Q: How does a small protein grip a site that mixes exposed strand backbone, greasy side chains and scattered charges? The target is a HEPN domain-containing protein from an unclassified Bradyrhizobium.

Its sequence is: MGLLTDAKEMLAAAKQLHDSDVWKVQRPTYYLLGHSIEVALKSFLLANGTSQGTLKKKLGHNLGKAARRVIAAKSNSVSPIVQEYLAAIDLLSHYYQAKELEYRVTGVKTFPAKETLFAFLDAIIPKIEPVAYQALQKK

The starting 72-residue minibinder is: QMIRLRPSPERILEVVRRLRDRADDDFVRRQGVAYEIGPVQVRIKGNDVIIRLDPDDPEARRIAEEVVRLFQ

Computed backbone of the complex, before any changes:
Amino acid sequence: MGLLTDAKEMLAAAKQLHDSDVWKVQRPTYYLLGHSIEVALKSFLLANGTSQGTLKKKLGHNLGKAARRVIAAKSNSVSPIVQEYLAAIDLLSHYYQAKELEYRVTGVKTFPAKETLFAFLDAIIPKIEPVAYQALQKK
Amino acid sequence: QMIRLRPSPERILEVVRRLRDRADDDFVRRQGVAYEIGPVQVRIKGNDVIIRLDPDDPEARRIAEEVVRLFQ
């Protein structure tokens, strides 16, 4: 539940920055969205039985790996949404985990539209919440 | 500043190919992409193109004018 609360807070902050007219907040908005996605996916994985050690050692900040683990969990409510947005998650993951080889070659950076990431988080967070709550009640 | 364009689907695909991005046509149309070209951002989703820039930055204005020409 703590990770999911963090995801909600990061999403809310990203929406406020997006709604501003200030061009200079584009990169911070993407970092907040990346962090929101990271902790939302990790919240599901933790609730679904993945250890904190595995989250740190195997996933780190790799959004694509986290997304694929969620898809592999075959949750009826969560996994299809992650699959639908996997391409957007992978595109963001490239910059979020500091892989910048494409940037140096072309000088052009390619991101998913922020609206797509908002739609993903708006859809996925409510689906993760019951899973996290059920896991808490089993303790 | 925000500049809004509604170019033809064919023009959008031509610009996407010129920018050599990692997104395919289906992704661009359904989910949308944002290109960061120096101090300018170009967002494409469906047939909507939005160009965002700091209007007080002369380099940003120059780049935005070139981007607008790509869609014409």

A: Burying polar groups costs them their water, so they need new partners. Every structure and binding change here is a computational prediction, not an observation. Edits concern the binder; residues written like Trp23 are the target's unless marked otherwise.

Q: Take arginine 20 to threonine and arginine 52 to aspartate. The former has no steady contact; the latter grazes Trp23. Upgrade or downgrade?

A: A predicted upgrade, making this the parent sequence for further edits. Binder Thr20 brushes Thr110, while binder Asp52 and Asp54 meet Val22 and Trp23, although a salt bridge to Glu115 goes. Shorter side chains may fit more easily.

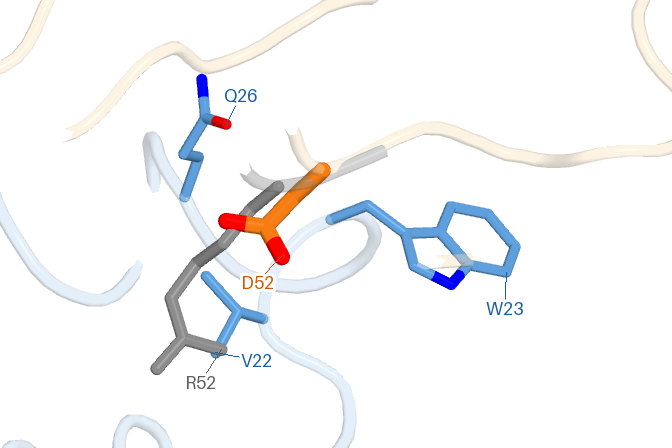
Arginine 52 to aspartate near Val22, Trp23 and Gln26, with old side chain gray, new orange and target blue. Dashes in these pictures mark polar contacts in a single prediction; some don't hold up in repeat predictions, and the text doesn't count them.

Q: With arginine 22 to tyrosine, valine 33 to phenylalanine and alanine 34 to serine, does binding drop? The originals touch His94, Thr110 and the Phe111 backbone, respectively.

A: Yes, predicted binding drops steeply. No reliable pose emerges; added bulk may disrupt strand pairing.

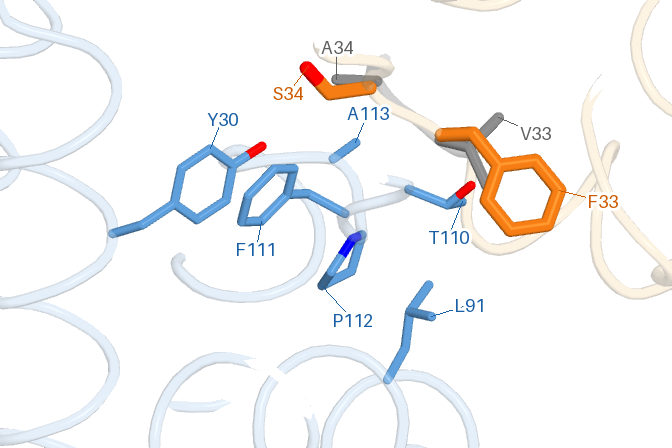
Alanine 34 to serine and valine 33 to phenylalanine near Thr110 and Phe111.

Q: Consider phenylalanine 27 to leucine, isoleucine 37 to leucine and leucine 53 to valine. The ring covers Ala87, Ala88 and Leu91; the others meet Val108 and graze Trp23. Does this candidate outperform the parent sequence?

A: No, it is predicted to underperform. Both new leucines keep those partners, while position 53 loses touch. Their packing may be less snug.

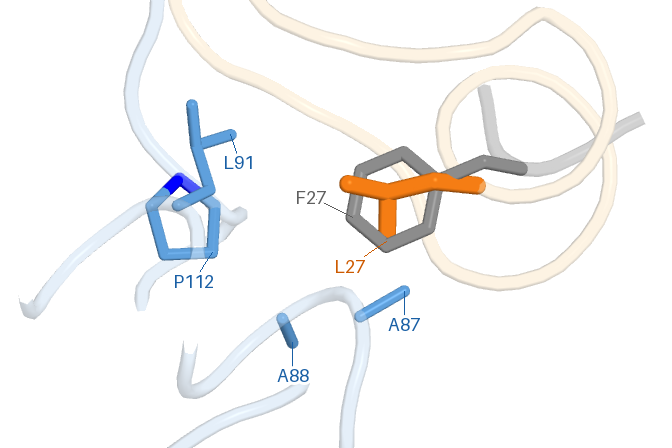
Phenylalanine 27 to leucine near Ala87, Ala88 and Leu91.

Q: Should I prioritize glutamine 1 to methionine, arginine 22 to proline and tyrosine 35 to leucine? The glutamine skims Trp23, the arginine meets His94, and the tyrosine covers Val108 and Thr110.

A: Yes, computed binding rises, and this becomes the parent sequence. Methionine and leucine keep those contacts; proline loses His94. Binder Thr20 now hydrogen-bonds to Thr110 and binder Pro55 reaches Trp23, suggesting closer seating.

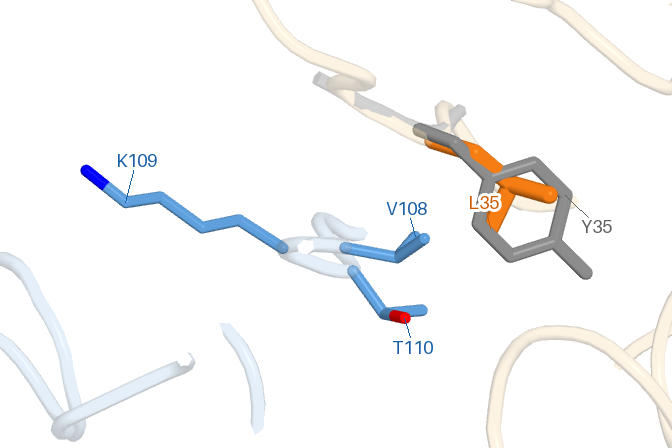
Tyrosine 35 to leucine near Val108 and Thr110.

Q: Before I order glycine 32 to serine, aspartate 52 to glutamate and leucine 53 to isoleucine, do they hurt? The aspartate touches Val22; the glycine and leucine backbones bond to Ala113 and Trp23.

A: Yes, modelled binding suffers badly. Without a dependable pose, the cause is unclear.

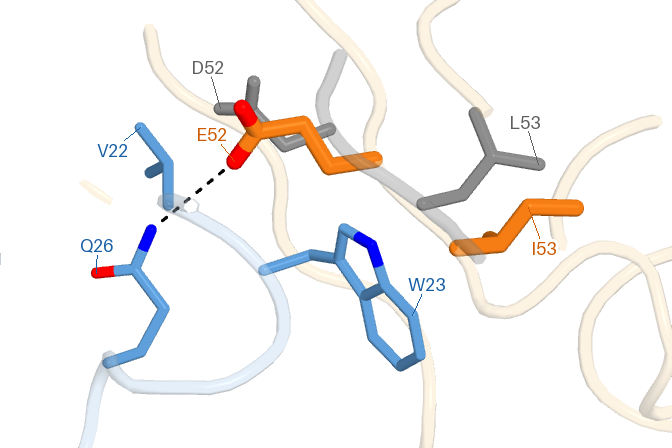
Aspartate 52 to glutamate and leucine 53 to isoleucine near Val22 and Trp23.

Q: What about glutamine 31 to glutamate with isoleucine 37 to valine? The glutamine bonds to Thr116 and the Glu84 backbone; the isoleucine rests on Val108. Upgrade or downgrade?

A: A predicted downgrade. Thr116 and Val108 stay engaged, but the bonds to Glu84 and Ala113 vanish. Glutamate cannot donate a hydrogen bond to a backbone carbonyl, which may contribute.

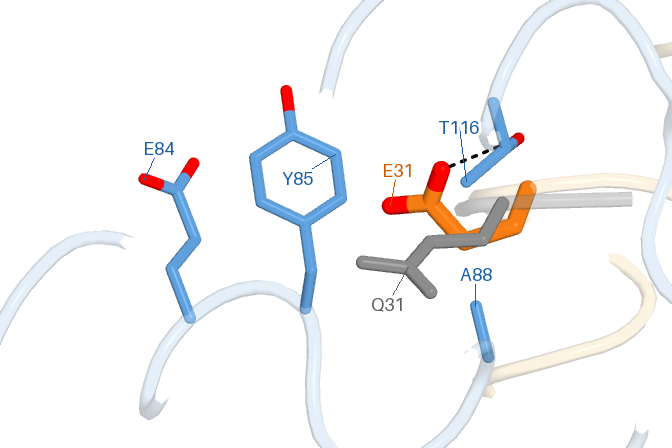
Glutamine 31 to glutamate near Glu84 and Thr116.

Q: Does binding fall with glutamine 31 to alanine and leucine 53 to isoleucine, replacing partners of Glu84, Thr116 and Trp23?

A: Yes, it is predicted to fall. Alanine keeps Thr116, but the hydrogen bonds to Glu84 and Trp23 disappear, and either loss could matter.

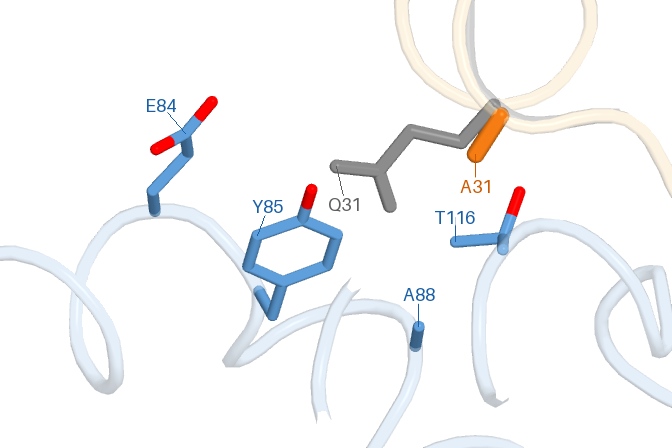
Glutamine 31 to alanine near Glu84 and Thr116.

Q: Leucine 35 to serine and glutamine 41 to histidine replace residues lying against Val108 and Thr110, and against Gln26. Does this candidate beat the parent sequence?

A: No, it is computed to do far worse, with no trustworthy pose. Small, polar serine probably covers Val108 poorly, though histidine may share the blame.

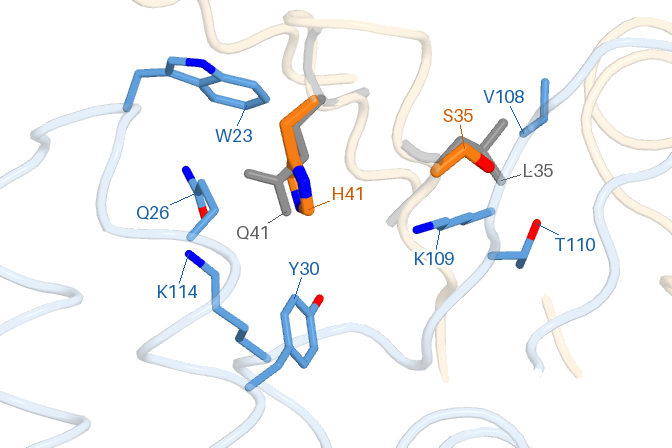
Glutamine 41 to histidine and leucine 35 to serine near Gln26, Val108 and Thr110.

Q: Should I prioritize glutamine 31 to lysine with alanine 34 to valine? The originals bond to the Glu84 and Phe111 backbones.

A: No, expected binding falls sharply. Lysine forms a salt bridge with Glu84 and valine keeps its backbone bond, but the binder shifts, losing packing against Leu91, Gln26 and Trp23. The larger residues may push it out of place.

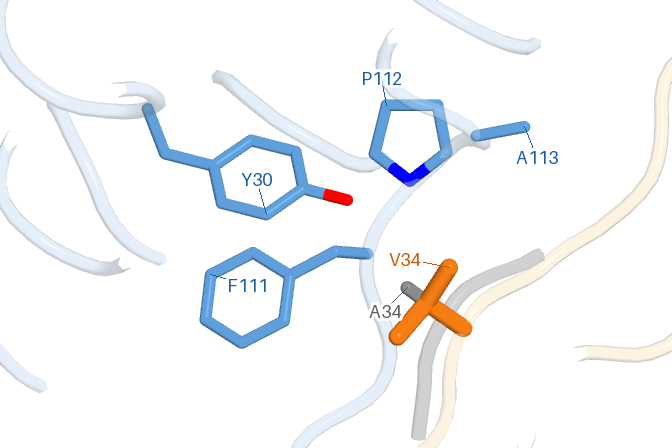
Alanine 34 to valine near Tyr30 and Phe111.

Q: Would ordering isoleucine 37 to leucine with aspartate 54 to tryptophan cost binding? They currently touch Val108 and Trp23.

A: Yes, predicted binding suffers. Leucine keeps Val108 and binder Glu36 gains a salt bridge to Arg104, but tryptophan finds no steady partner. Reduced packing around Trp23 may be responsible.

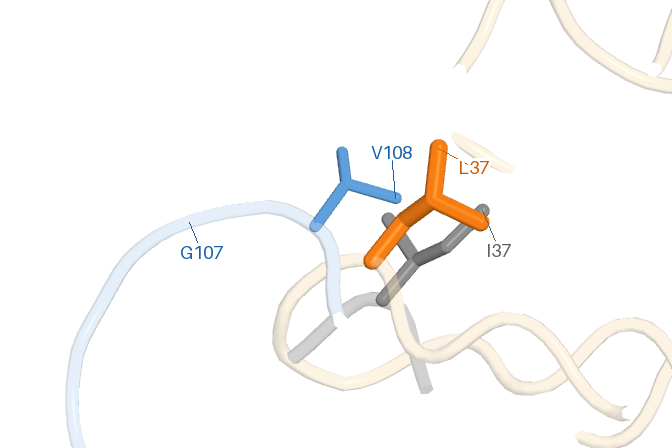
Isoleucine 37 to leucine near Gly107 and Val108.

Q: Alanine 34 to tryptophan and aspartate 52 to tryptophan replace partners of Phe111 and Val22. Upgrade or downgrade?

A: A large predicted downgrade, without a credible pose. Two bulky rings may not fit.

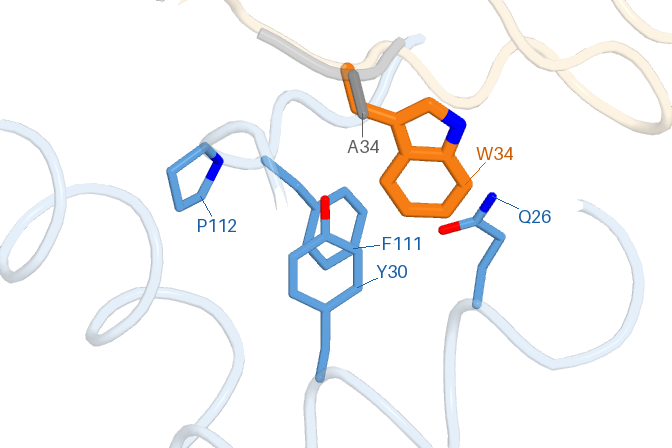
Alanine 34 to tryptophan near Gln26, Tyr30 and Phe111.

Q: Does binding decline with valine 15 to alanine, aspartate 52 to lysine and aspartate 54 to glutamate? The valine has no steady target contact; the aspartates touch Val22 and Trp23.

A: Yes, computed binding declines greatly. Lysine forms a salt bridge with Asp21 and glutamate with Lys24, but glutamate also sits near Asp21. That repulsion, plus lost packing against Lys109 and Gln26, may outweigh the gains.

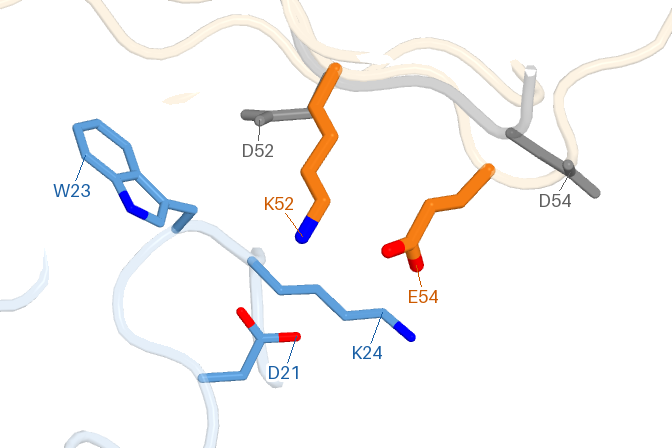
Aspartate 52 to lysine and aspartate 54 to glutamate near Asp21 and Lys24, with the old binder overlaid on the new pose.

Q: In proline 22 to arginine with glutamine 41 to valine, only the glutamine starts with a steady contact, Gln26. Does this candidate outperform the parent sequence?

A: Yes, it is predicted to, and takes its place. The restored arginine bonds to His94 and lies against Thr110, while valine covers Val22 and Gln26. Both plausibly help by extending the interface.

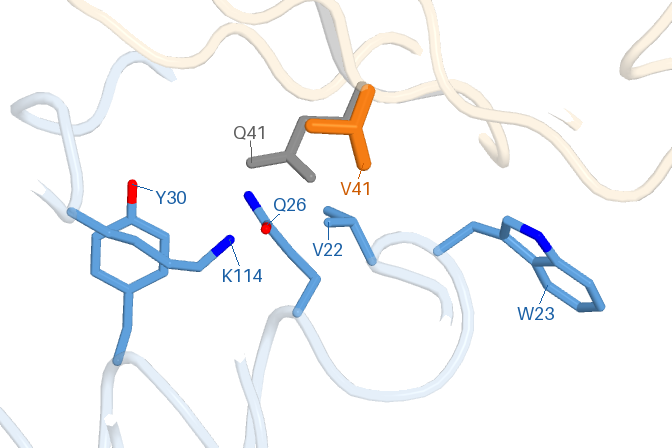
Glutamine 41 to valine near Val22 and Gln26.

Q: Should I prioritize methionine 1 to serine with glutamate 36 to lysine? The methionine grazes Trp23; the glutamate pairs with Arg27 and touches Lys109 and Phe111.

A: No particular reason: predicted binding is about level, so the parent sequence stays. Serine still grazes Trp23, and lysine keeps only the backbone bond to Lys109, suggesting the salt bridge is dispensable.

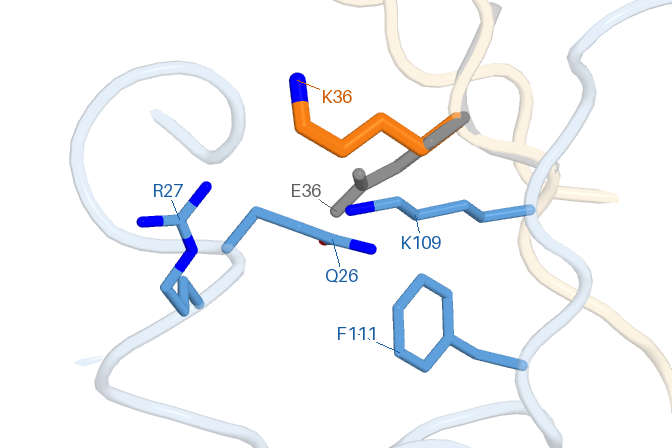
Glutamate 36 to lysine near Arg27 and Lys109.

Q: Before I order alanine 34 to tryptophan with aspartate 52 to phenylalanine, at the Phe111 and Val22 contacts, do they hurt?

A: Yes, modelled binding suffers severely. Both rings reach Val22 and Trp23, while binder Val41 and Arg43 lose Val22. The rings may displace better packing.

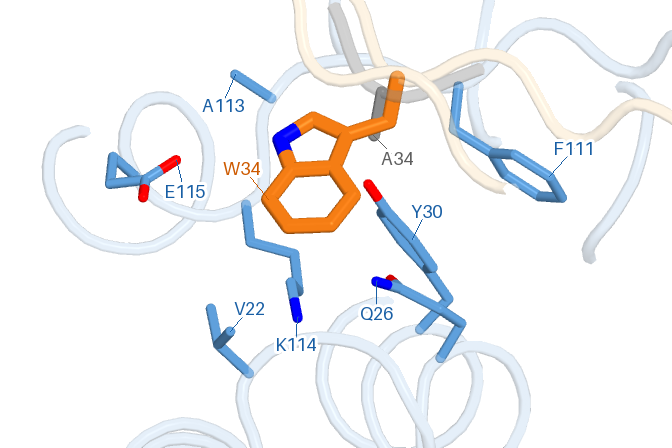
Alanine 34 to tryptophan near Val22, Gln26 and Phe111.

Q: Glycine 32 to glutamate and glutamate 36 to serine alter the backbone partners of Ala113 and Lys109. Upgrade or downgrade?

A: A large computed downgrade. Both backbone bonds survive and serine trades Arg27 for Gln26, but binder Phe27 loses Pro112 and binder Gln31 loses Thr116. Since position 36 tolerates lysine, crowding at 32 seems the likelier cause.

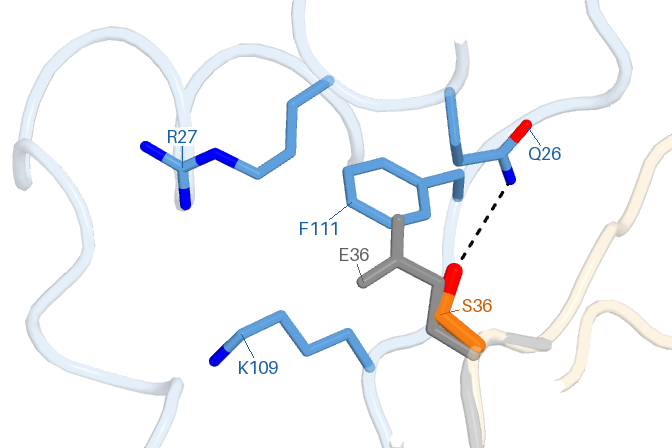
Glutamate 36 to serine near Gln26, Arg27 and Lys109.

Q: Does binding drop with phenylalanine 27 to valine and alanine 34 to valine? The ring spans Ala87, Ala88, Leu91 and Pro112; the alanine pairs with Phe111.

A: Yes, predicted binding plunges. The Phe111 bond holds, but binder Val27 only skims Ala87 and Leu91, and the Ala113 bond breaks. An underfilled patch and a crowded strand could both contribute.

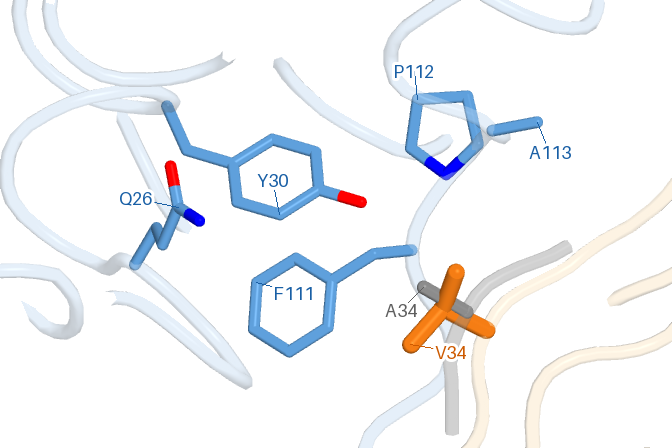
Alanine 34 to valine near Tyr30, Phe111 and Ala113.

Q: Which candidate leads overall?

A: The binder carrying Met1, Thr20, Leu35, Val41 and Asp52, with its Arg22 restored, is predicted to bind far better than the start.

Its sequence is: MMIRLRPSPERILEVVRRLTDRADDDFVRRQGVALEIGPVVVRIKGNDVIIDLDPDDPEARRIAEEVVRLFQ

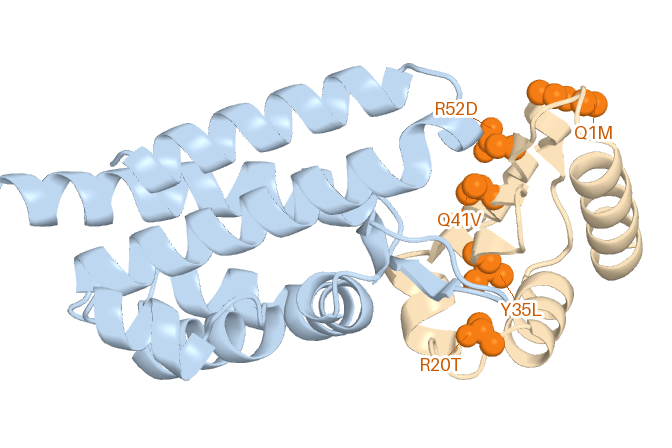
The final complex, with target pale blue, binder pale orange and side chains differing from the start as orange spheres.

Q: What does this target want from a binder?

A: The predictions favor backbone pairing from binder positions 32, 34 and 36 to Ala113, Phe111 and Lys109, with glycine at 32 and alanine at 34. They favor phenylalanine at 27 over the Leu91 patch, glutamine's amide at 31 for Glu84, and aliphatic side chains: leucine at 35 and isoleucine at 37 on Val108, valine at 41 on Val22. Threonine at 20 and arginine at 22 add hydrogen bonds, while short aspartates suit 52 and 54.

They disfavor bulk at 32 or 34, shrinking 27, and trading packing for salt bridges. Because every candidate combines edits, each preference remains an inference.